User: The target is an mRNA interferase from Brevundimonas: MVQRGEIWWIKLDPTVGHKIRKTRPCVIVSPDAMNRSGASIIVPLTGGGAHRRFRVPASVQDKPGSAAVDQVRTVDHTRLGRRIGEADPRLLREVLAVLREMFED

The starting nanobody, numbered sequentially, is: QVQLVESGGGLVQPGGSLRLSCAASGFTFSTAIMNWYRQVPGQGLEWVTSINQYSSTSYADSVKGRFTVSRDNPKSTVSLQMNSLKPEDTGVYYCMADVNILTAERHWGQGTQVTVSS

Folding the sequences together gives this model.
Amino acid sequence: MVQRGEIWWIKLDPTVGHKIRKTRPCVIVSPDAMNRSGASIIVPLTGGGAHRRFRVPASVQDKPGSAAVDQVRTVDHTRLGRRIGEADPRLLREVLAVLREMFED
Amino acid sequence: QVQLVESGGGLVQPGGSLRLSCAASGFTFSTAIMNWYRQVPGQGLEWVTSINQYSSTSYADSVKGRFTVSRDNPKSTVSLQMNSLKPEDTGVYYCMADVNILTAERHWGQGTQVTVSS
């Protein structure tokens, strides 16, 4: 089952009529009650860009990157590929804090 | 220079077992996500199993309960124990390393043949 804090490969491109799909590693940020319903809210992980607004610096495989909180979106579970692992608890906490900040006022 | 060298393939009867090994060099093995794929004759490349840097594992439904992936970080090797082999498991088995998932840096081995036949 998909759980908050997990990292998954997720298909983010329109799939009909395309031969090549873009998949990206993404952190599941939705609560598990939502995750059980067949859709999840995700935040992509990217290389670079940690200086940008609403980006959280992240270390993935001991390499620098960022969580792109400004690219948060809901995905249907049919777009989930393979589970990669779990996010660092500090990364998850910081991502959630930025999400709360983005929706203030 | 990155290298991934698979070994342990061969001919085995249905119900038999094989253990594949993949020896890695030229990259930081302990943080890589290691994968096994197979090429079945007349079909595309199929994901079989993955093991992440913390030894958390995932399996394709077709091999669950029969195959076990493991890694030995000091020896820079990943292994695939294949039990209860079936003719449909026949194919070329490839080791693949996800060295950096943020940049999609991946490396493939040359493959090892597994043949399950009477």
């Amino acid at each position: 089952m998909v759980q908050r804090g997990e990292i998954w490969w997720i298909k983010l491109d329109p799939t009909v009529g395309h031969k090549i799909r873009k998949t990206r590693p993404c952190v599941i940020v939705s609560p598990d009650a939502m995750n059980r319903s067949g859709a999840s809210i995700i935040v992509p992980l990217t290389g670079g860009g940690a200086h940008r607004r609403f980006r959280v610096p992240a270390s993935v495989q001991d390499k620098p990157g960022s969580a792109a909180v400004d690219q948060v979106r809901t995905v249907d579970h049919t777009r989930l590929g393979r589970r990669i692992g779990e996010a660092d608890p500090r990364l998850l906490r910081e991502v959630l804090a930025v999400l709360r900040e983005m929706f203030e006022d | 220079q990155v290298q991934l060298v698979e070994s342990g393939g061969g001919l085995v009867q249905p119900g038999g077992s094989l253990r594949l090994s993949c020896a890695a060099s030229g990259f930081t093995f302990s943080t890589a996500i290691m994968n096994w794929y197979r090429q079945v004759p007349g079909q595309g490349l199929e994901w079989v199993t993955s093991i992440n840097q913390y030894s958390s594992t995932s399996y394709a439904d077709s091999v669950k309960g029969r195959f076990t992936v493991s890694r030995d970080n000091p020896k820079s090797t990943v292994s695939l124990q294949m039990n209860s082999l079936k003719p449909e498991d026949t194919g070329v088995y490839y080791c693949m390393a996800d060295v950096n998932i943020l940049t999609a840096e991946r490396h493939w081995g040359q493959g090892t043949q597994v043949t399950v036949s009477s």

Advisor: All the structures and binding outcomes here are computed, and none is measured.

User: The baseline, our best design so far, is the starting nanobody. Its Thr31 contacts target Gln61 and Asp62, and its Asn52 hydrogen-bonds to target Ile84's backbone. Does changing threonine 31 to asparagine and asparagine 52 to tryptophan leave binding unchanged?

Advisor: No, predicted binding drops sharply, with no reliable placement on the target. Tryptophan may be too bulky to replace that hydrogen-bonding amide.

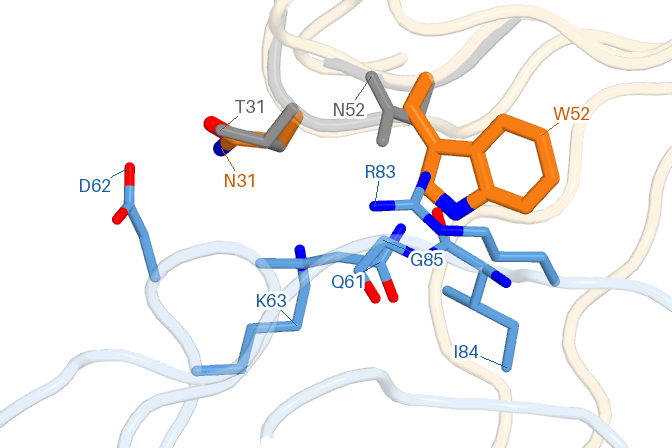
Asn31 and Trp52 overlaid on the baseline pose near target Gln61 and Ile84, with old side chains gray, new ones orange and target residues blue. Each close-up shows one of several predicted models, with close polar atoms joined by dashes; the text counts only contacts that most of the models share.

User: Nanobody Ile101 nestles among target Trp9, Pro25, Val60, Gln61 and Ile84, while Arg106 grazes Trp9. Do you estimate that isoleucine 101 to glutamate with arginine 106 to tryptophan strengthens, weakens or preserves binding?

Advisor: Weakens it greatly, by this estimate, leaving the pose uncertain. Burying a charge in that mostly hydrophobic pocket is probably costly.

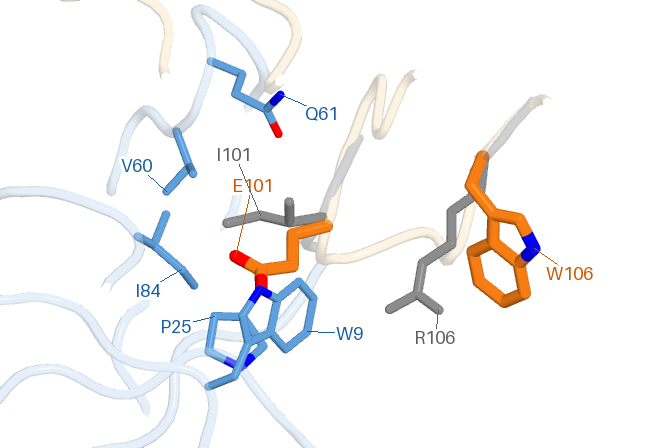
Glu101 and Trp106 overlaid near target Trp9 and Val60.

User: Nanobody Ile33 brushes target Gln61 and Ile84, and Asp98's backbone hydrogen-bonds to Gln61. Would isoleucine 33 to glutamine with aspartate 98 to valine bind better or worse than the baseline?

Advisor: Much worse, in the prediction. No dependable complex emerges, so either change could be responsible.

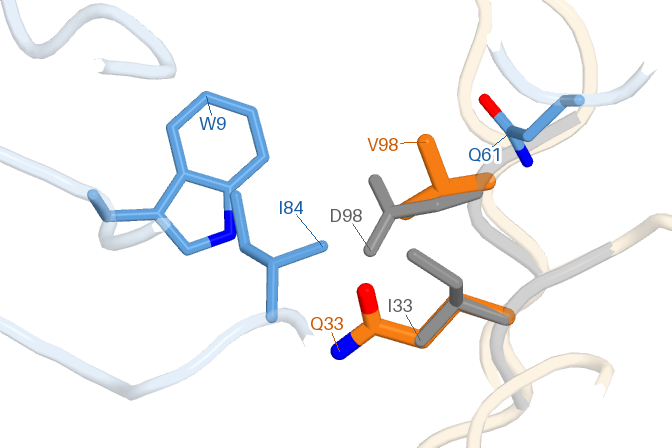
Gln33 and Val98 overlaid near target Gln61 and Ile84.

User: Return to nanobody Thr31, against target Gln61, and Asn52, bonded to target Ile84. In the model, does threonine 31 to valine with asparagine 52 to lysine tighten or loosen the complex?

Advisor: It loosens the modelled complex severely, and the pose is unresolved. Lysine may be too long for the backbone bond, and unwelcome near target Arg83.

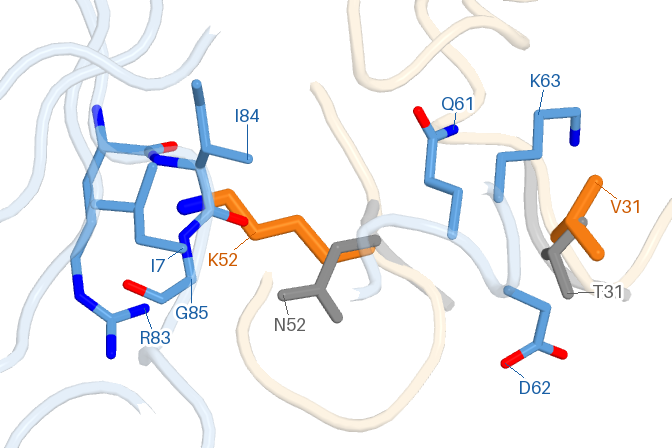
Val31 and Lys52 overlaid near target Gln61, Arg83 and Ile84.

User: Nanobody Leu102 rests on target Leu45, Thr46, Gly47 and Val60. Does leucine 102 to phenylalanine, with asparagine 52 to threonine at the Ile84 contact, leave binding unchanged?

Advisor: No, predicted binding goes up, making this mutant the baseline. Phe102 keeps leucine's partners and adds target Lys63, Pro64 and Gly65, while nanobody Asn35 gains a hydrogen bond to target Arg82. Thr52 loses the Ile84 bond, so the ring's broader packing is the likelier benefit.

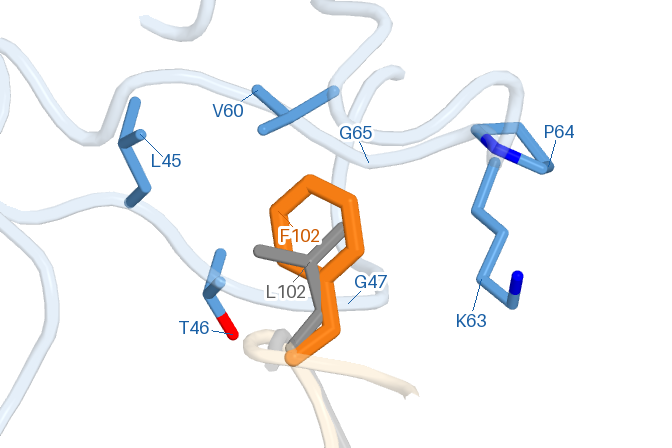
Leucine 102 to phenylalanine, beside target Leu45, Val60 and Pro64.

User: Nanobody Ser56 hydrogen-bonds to target Arg83, and Phe102 occupies that Leu45 patch. What is your estimate for serine 56 to asparagine with phenylalanine 102 to tyrosine?

Advisor: Binding weakens, by this estimate, so the baseline stays. The pose shifts: Asn56 bonds to target Asp62 instead, and Tyr102 bonds to the backbone of target Val60 and Lys63. Satisfying these polar groups may pull nanobody Thr31 off target Gln61.

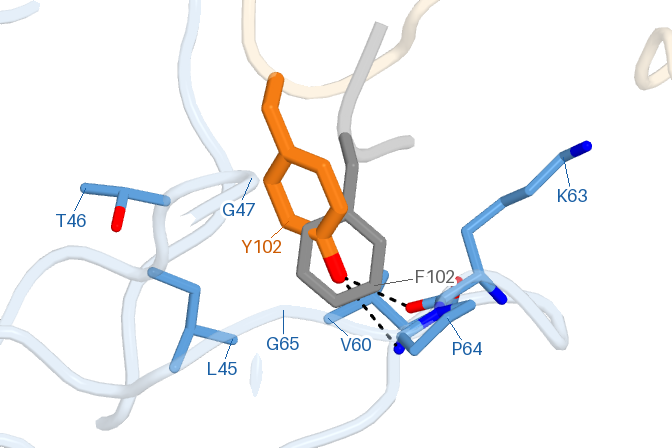
Phenylalanine 102 to tyrosine, beside target Val60 and Lys63.

User: Nanobody Ala104 skims target Trp9, and Arg106 lies near target Arg82. Would alanine 104 to glutamine with arginine 106 to glutamine bind better or worse?

Advisor: Better, as predicted, and both changes join the baseline. Gln104 lies against Trp9 and hydrogen-bonds to target Thr23's backbone. Gln106 makes little contact but removes a positive charge near Arg82. Added contact and reduced repulsion could both help.

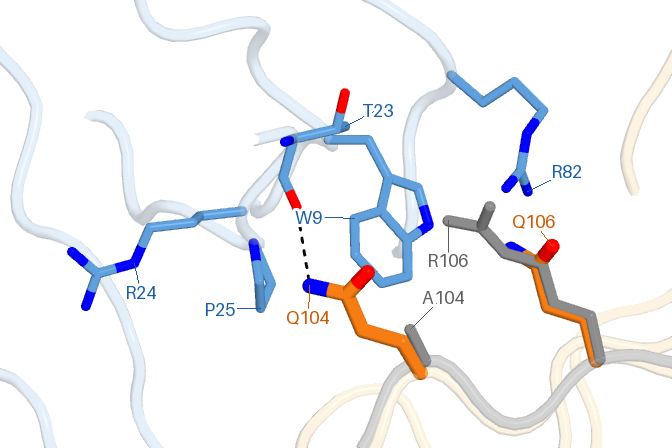
Gln104 and Gln106 with target Trp9, Thr23 and Arg82.

User: Nanobody Thr31 and Asp98 both bond to target Gln61 through their backbones, and Asp98 now forms a salt bridge with target Arg82. Does threonine 31 to serine with aspartate 98 to arginine tighten or loosen the modelled complex?

Advisor: It loosens it drastically, with no trustworthy pose. Reversing the charge probably turns attraction to Arg82 into repulsion.

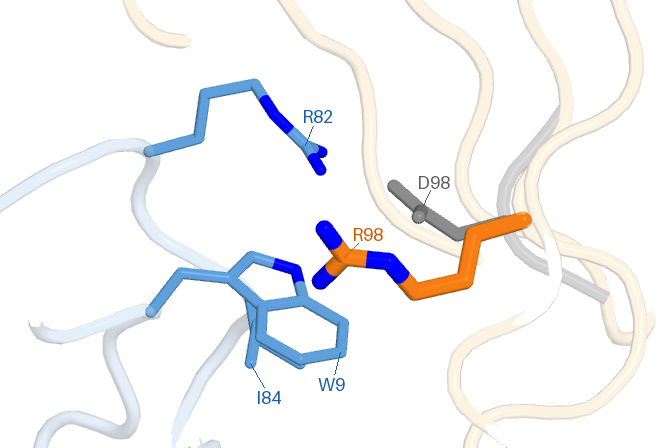
Aspartate 98 to arginine, overlaid near target Arg82.

User: Nanobody Thr31 leans on target Gln61, while Val99 lightly touches Gln61 and Lys63. Does threonine 31 to histidine with valine 99 to isoleucine leave binding unchanged?

Advisor: No, computed binding falls steeply. His31 keeps the backbone bond to Gln61 and adds a hydrogen bond to target Asp62, while Ile99 remains peripheral. These contacts don't explain the drop.

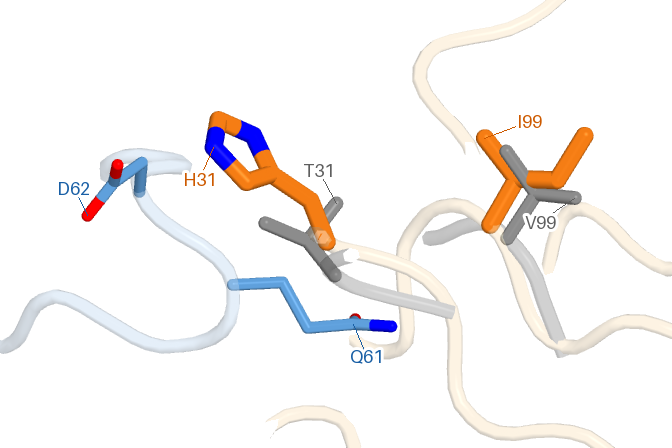
His31 and Ile99 with target Gln61 and Asp62.

User: Nanobody Thr52 only grazes target Arg83, Ile84 and Gly85, and Thr103 has no lasting contact. How do you estimate threonine 52 to asparagine with threonine 103 to isoleucine affects binding?

Advisor: It strengthens binding, by this estimate, and becomes the baseline. Asn52 recovers its bond to Ile84's backbone. Ile103 just brushes target Gly47, but neighbouring Phe102 gains a backbone-to-backbone bond with that glycine. The restored amide plausibly helps, and isoleucine may steady the loop.

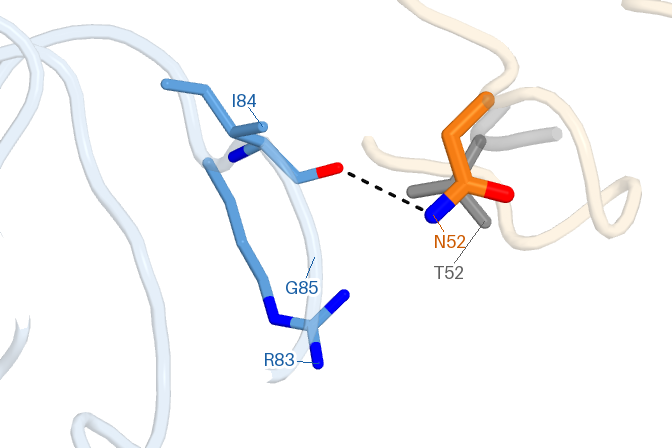
Threonine 52 to asparagine, beside target Arg83, Ile84 and Gly85.

User: Nanobody Ser56 bonds to target Arg83, and Gln104 engages target Trp9 and Thr23. Would serine 56 to phenylalanine with glutamine 104 to histidine bind better or worse?

Advisor: Far worse, the model predicts, with no credible pose. Phenylalanine cannot replace serine's hydrogen bond, and histidine may not reach Thr23.

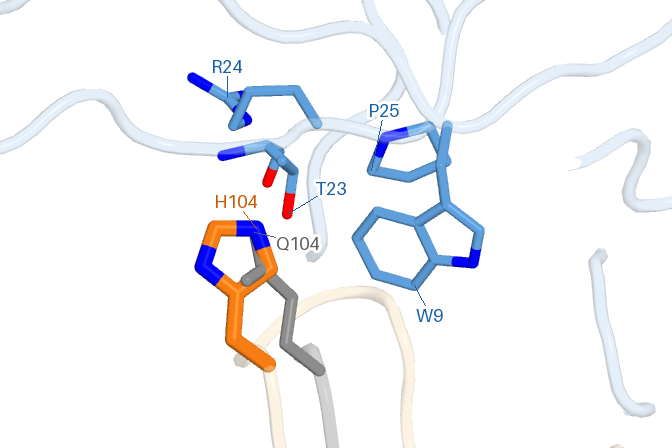
Glutamine 104 to histidine, beside target Trp9 and Thr23.

User: Nanobody Ser58 skims target Arg83, and Gln106 skims target Trp9 and Arg82. In the model, does serine 58 to glutamine with glutamine 106 to tyrosine tighten or loosen the complex?

Advisor: It loosens the modelled complex greatly, leaving its arrangement unclear. Such light contacts explain little, though both replacements are larger and might crowd the interface.

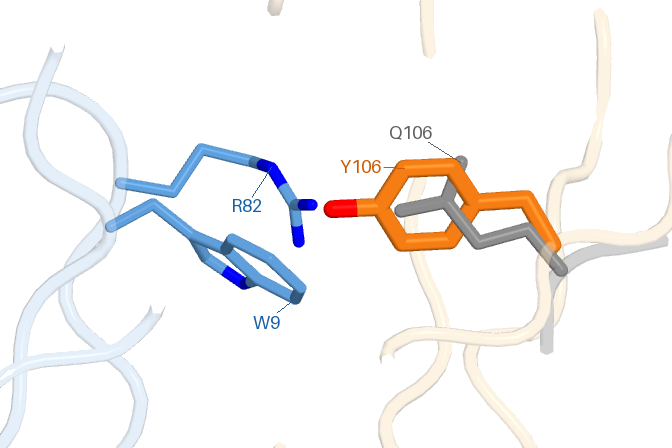
Glutamine 106 to tyrosine, overlaid near target Trp9 and Arg82.

User: Nanobody Ile33 now presses on target Gln61, and Val99's backbone bonds to it. Does isoleucine 33 to phenylalanine with valine 99 to isoleucine leave binding unchanged?

Advisor: No, expected binding plunges, and no convincing pose forms. Space around Gln61 may be too limited for extra bulk.

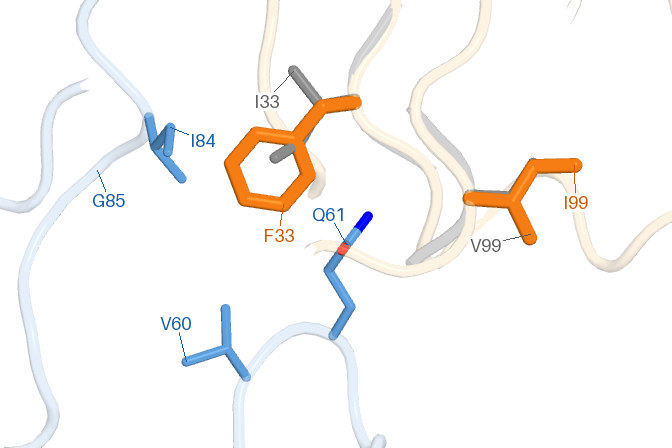
Phe33 and Ile99 overlaid near target Gln61 and Ile84.

User: Nanobody Asn35 hydrogen-bonds to target Arg82, and Asp98 pairs with its charge. What is your estimate for asparagine 35 to serine with aspartate 98 to leucine?

Advisor: Binding weakens greatly, by this estimate. Leu98 finds target Trp9 and keeps the backbone bond to Gln61, but the salt bridge disappears, and nanobody Ser35 and Tyr37 lose their hold on Arg82. The new packing apparently cannot replace that polar network.

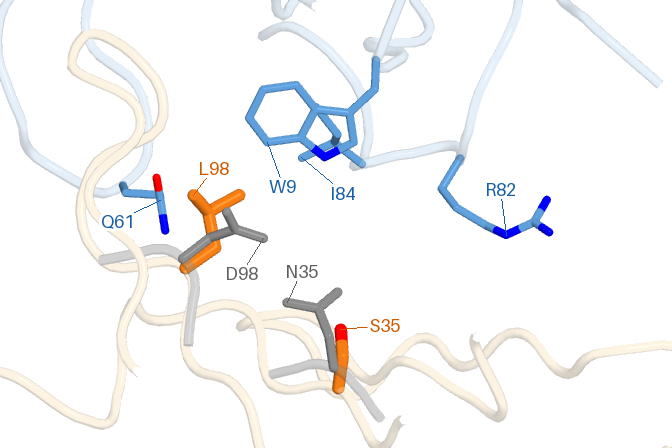
Ser35 and Leu98 with target Trp9, Gln61 and Arg82.

User: Nanobody Asn100 lies against target Lys63, and Ile101 fills the pocket by target Trp9. Would asparagine 100 to serine with isoleucine 101 to methionine bind better or worse?

Advisor: Much worse, in the prediction, with no settled pose. Methionine is hydrophobic too, so isoleucine's branched shape may matter, though shortening residue 100 could also be responsible.

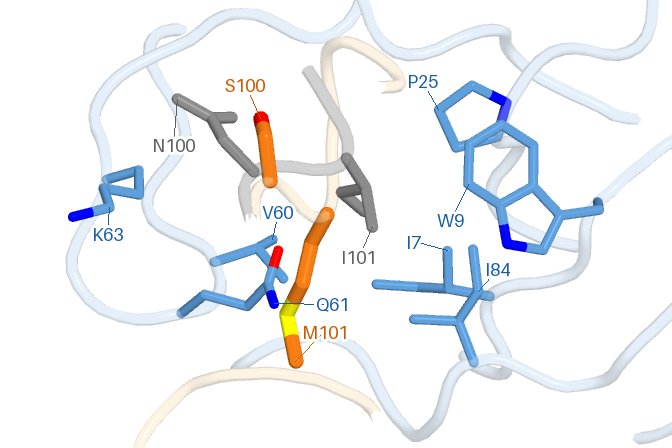
Ser100 and Met101 overlaid near target Trp9, Val60 and Lys63.

User: Nanobody Ile33 rests on target Gln61, and Ile103 grazes target Gly47. Does isoleucine 33 to asparagine with isoleucine 103 to glutamine tighten or loosen the modelled complex?

Advisor: It loosens it considerably. Asn33 hardly reaches Gln61, and although Gln103 still grazes Gly47, nanobody Val99 and Phe102 lose their backbone bonds to those two residues. The isoleucines may help position the CDR3 loop.

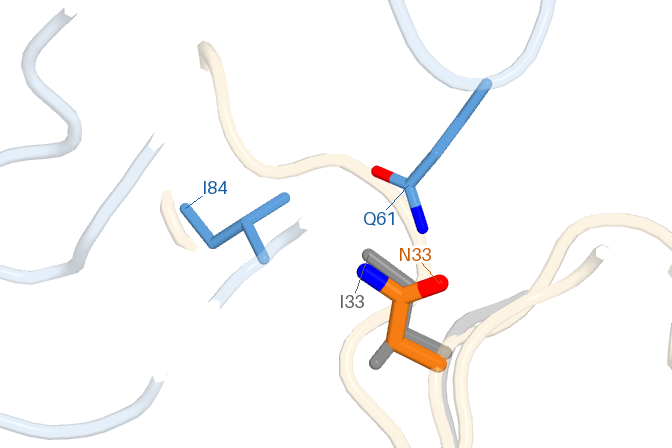
Isoleucine 33 to asparagine, beside target Gln61 and Ile84.

User: Nanobody Gln53 brushes target Gln61, and Gln104 contacts target Trp9 and Thr23. Does glutamine 53 to leucine with glutamine 104 to proline leave binding unchanged?

Advisor: No, predicted binding declines sharply. Neither new residue holds a contact, and the backbone bonds of nanobody Val99 and Phe102 vanish. Proline lacks glutamine's amide and may distort the loop.

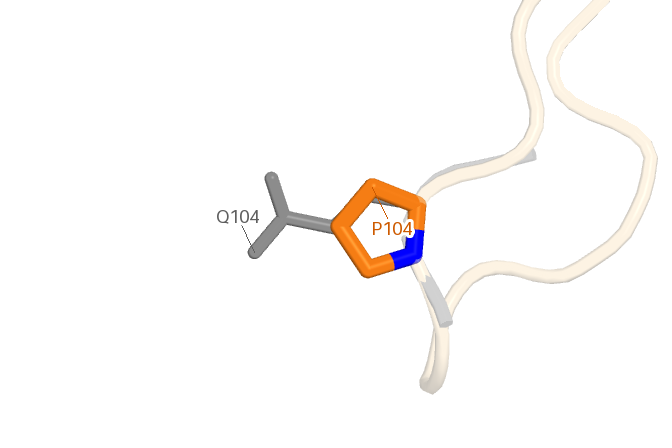
Glutamine 104 to proline, with the baseline overlaid on the mutant's pose and no target residue close enough to draw.

User: Which design is best overall?

Advisor: The one carrying Phe102, Ile103, Gln104 and Gln106, with Asn52 restored. It has a confidently modelled interface and is predicted to bind far better than the start: QVQLVESGGGLVQPGGSLRLSCAASGFTFSTAIMNWYRQVPGQGLEWVTSINQYSSTSYADSVKGRFTVSRDNPKSTVSLQMNSLKPEDTGVYYCMADVNIFIQEQHWGQGTQVTVSS

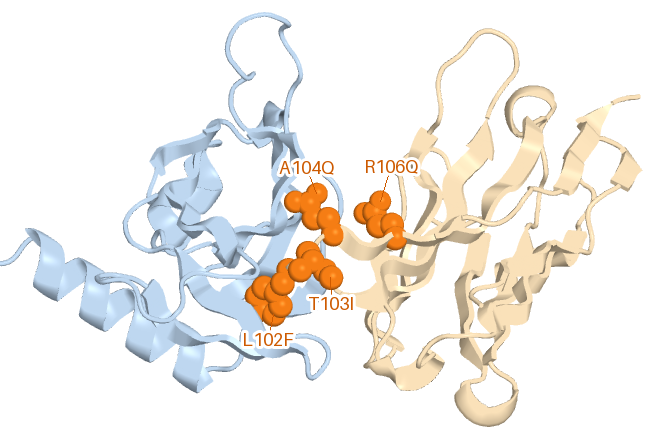
The final complex, with the target pale blue, the nanobody pale orange and changed side chains as orange spheres.

User: What does this target want from a binder?

Advisor: The changes come in pairs, so individual roles are inferred. The predictions favor a hydrophobic CDR3 tip: branched Ile101 among target Trp9, Pro25, Val60 and Ile84, and aromatic Phe102 across target Leu45, Val60 and Pro64. Beside these, they favor Ile103 and a glutamine at 104 that reaches target Trp9 and Thr23.

Around target Arg82, they favor acidic Asp98, hydrogen-bonding Asn35 and Tyr37, packing from Trp47, and neutral Gln106. Small polar Asn52 and Ser56 suit target Ile84's backbone and Arg83, while Thr31, Ile33 and the CDR3 backbone hold target Gln61.

They argue against charge at nanobody position 101, positive charge near target Arg82, proline at 104, and bulky replacements at 33, 52, 56 or 106. Extra hydrogen bonds alone, as with His31 or Tyr102, do not ensure better predicted binding.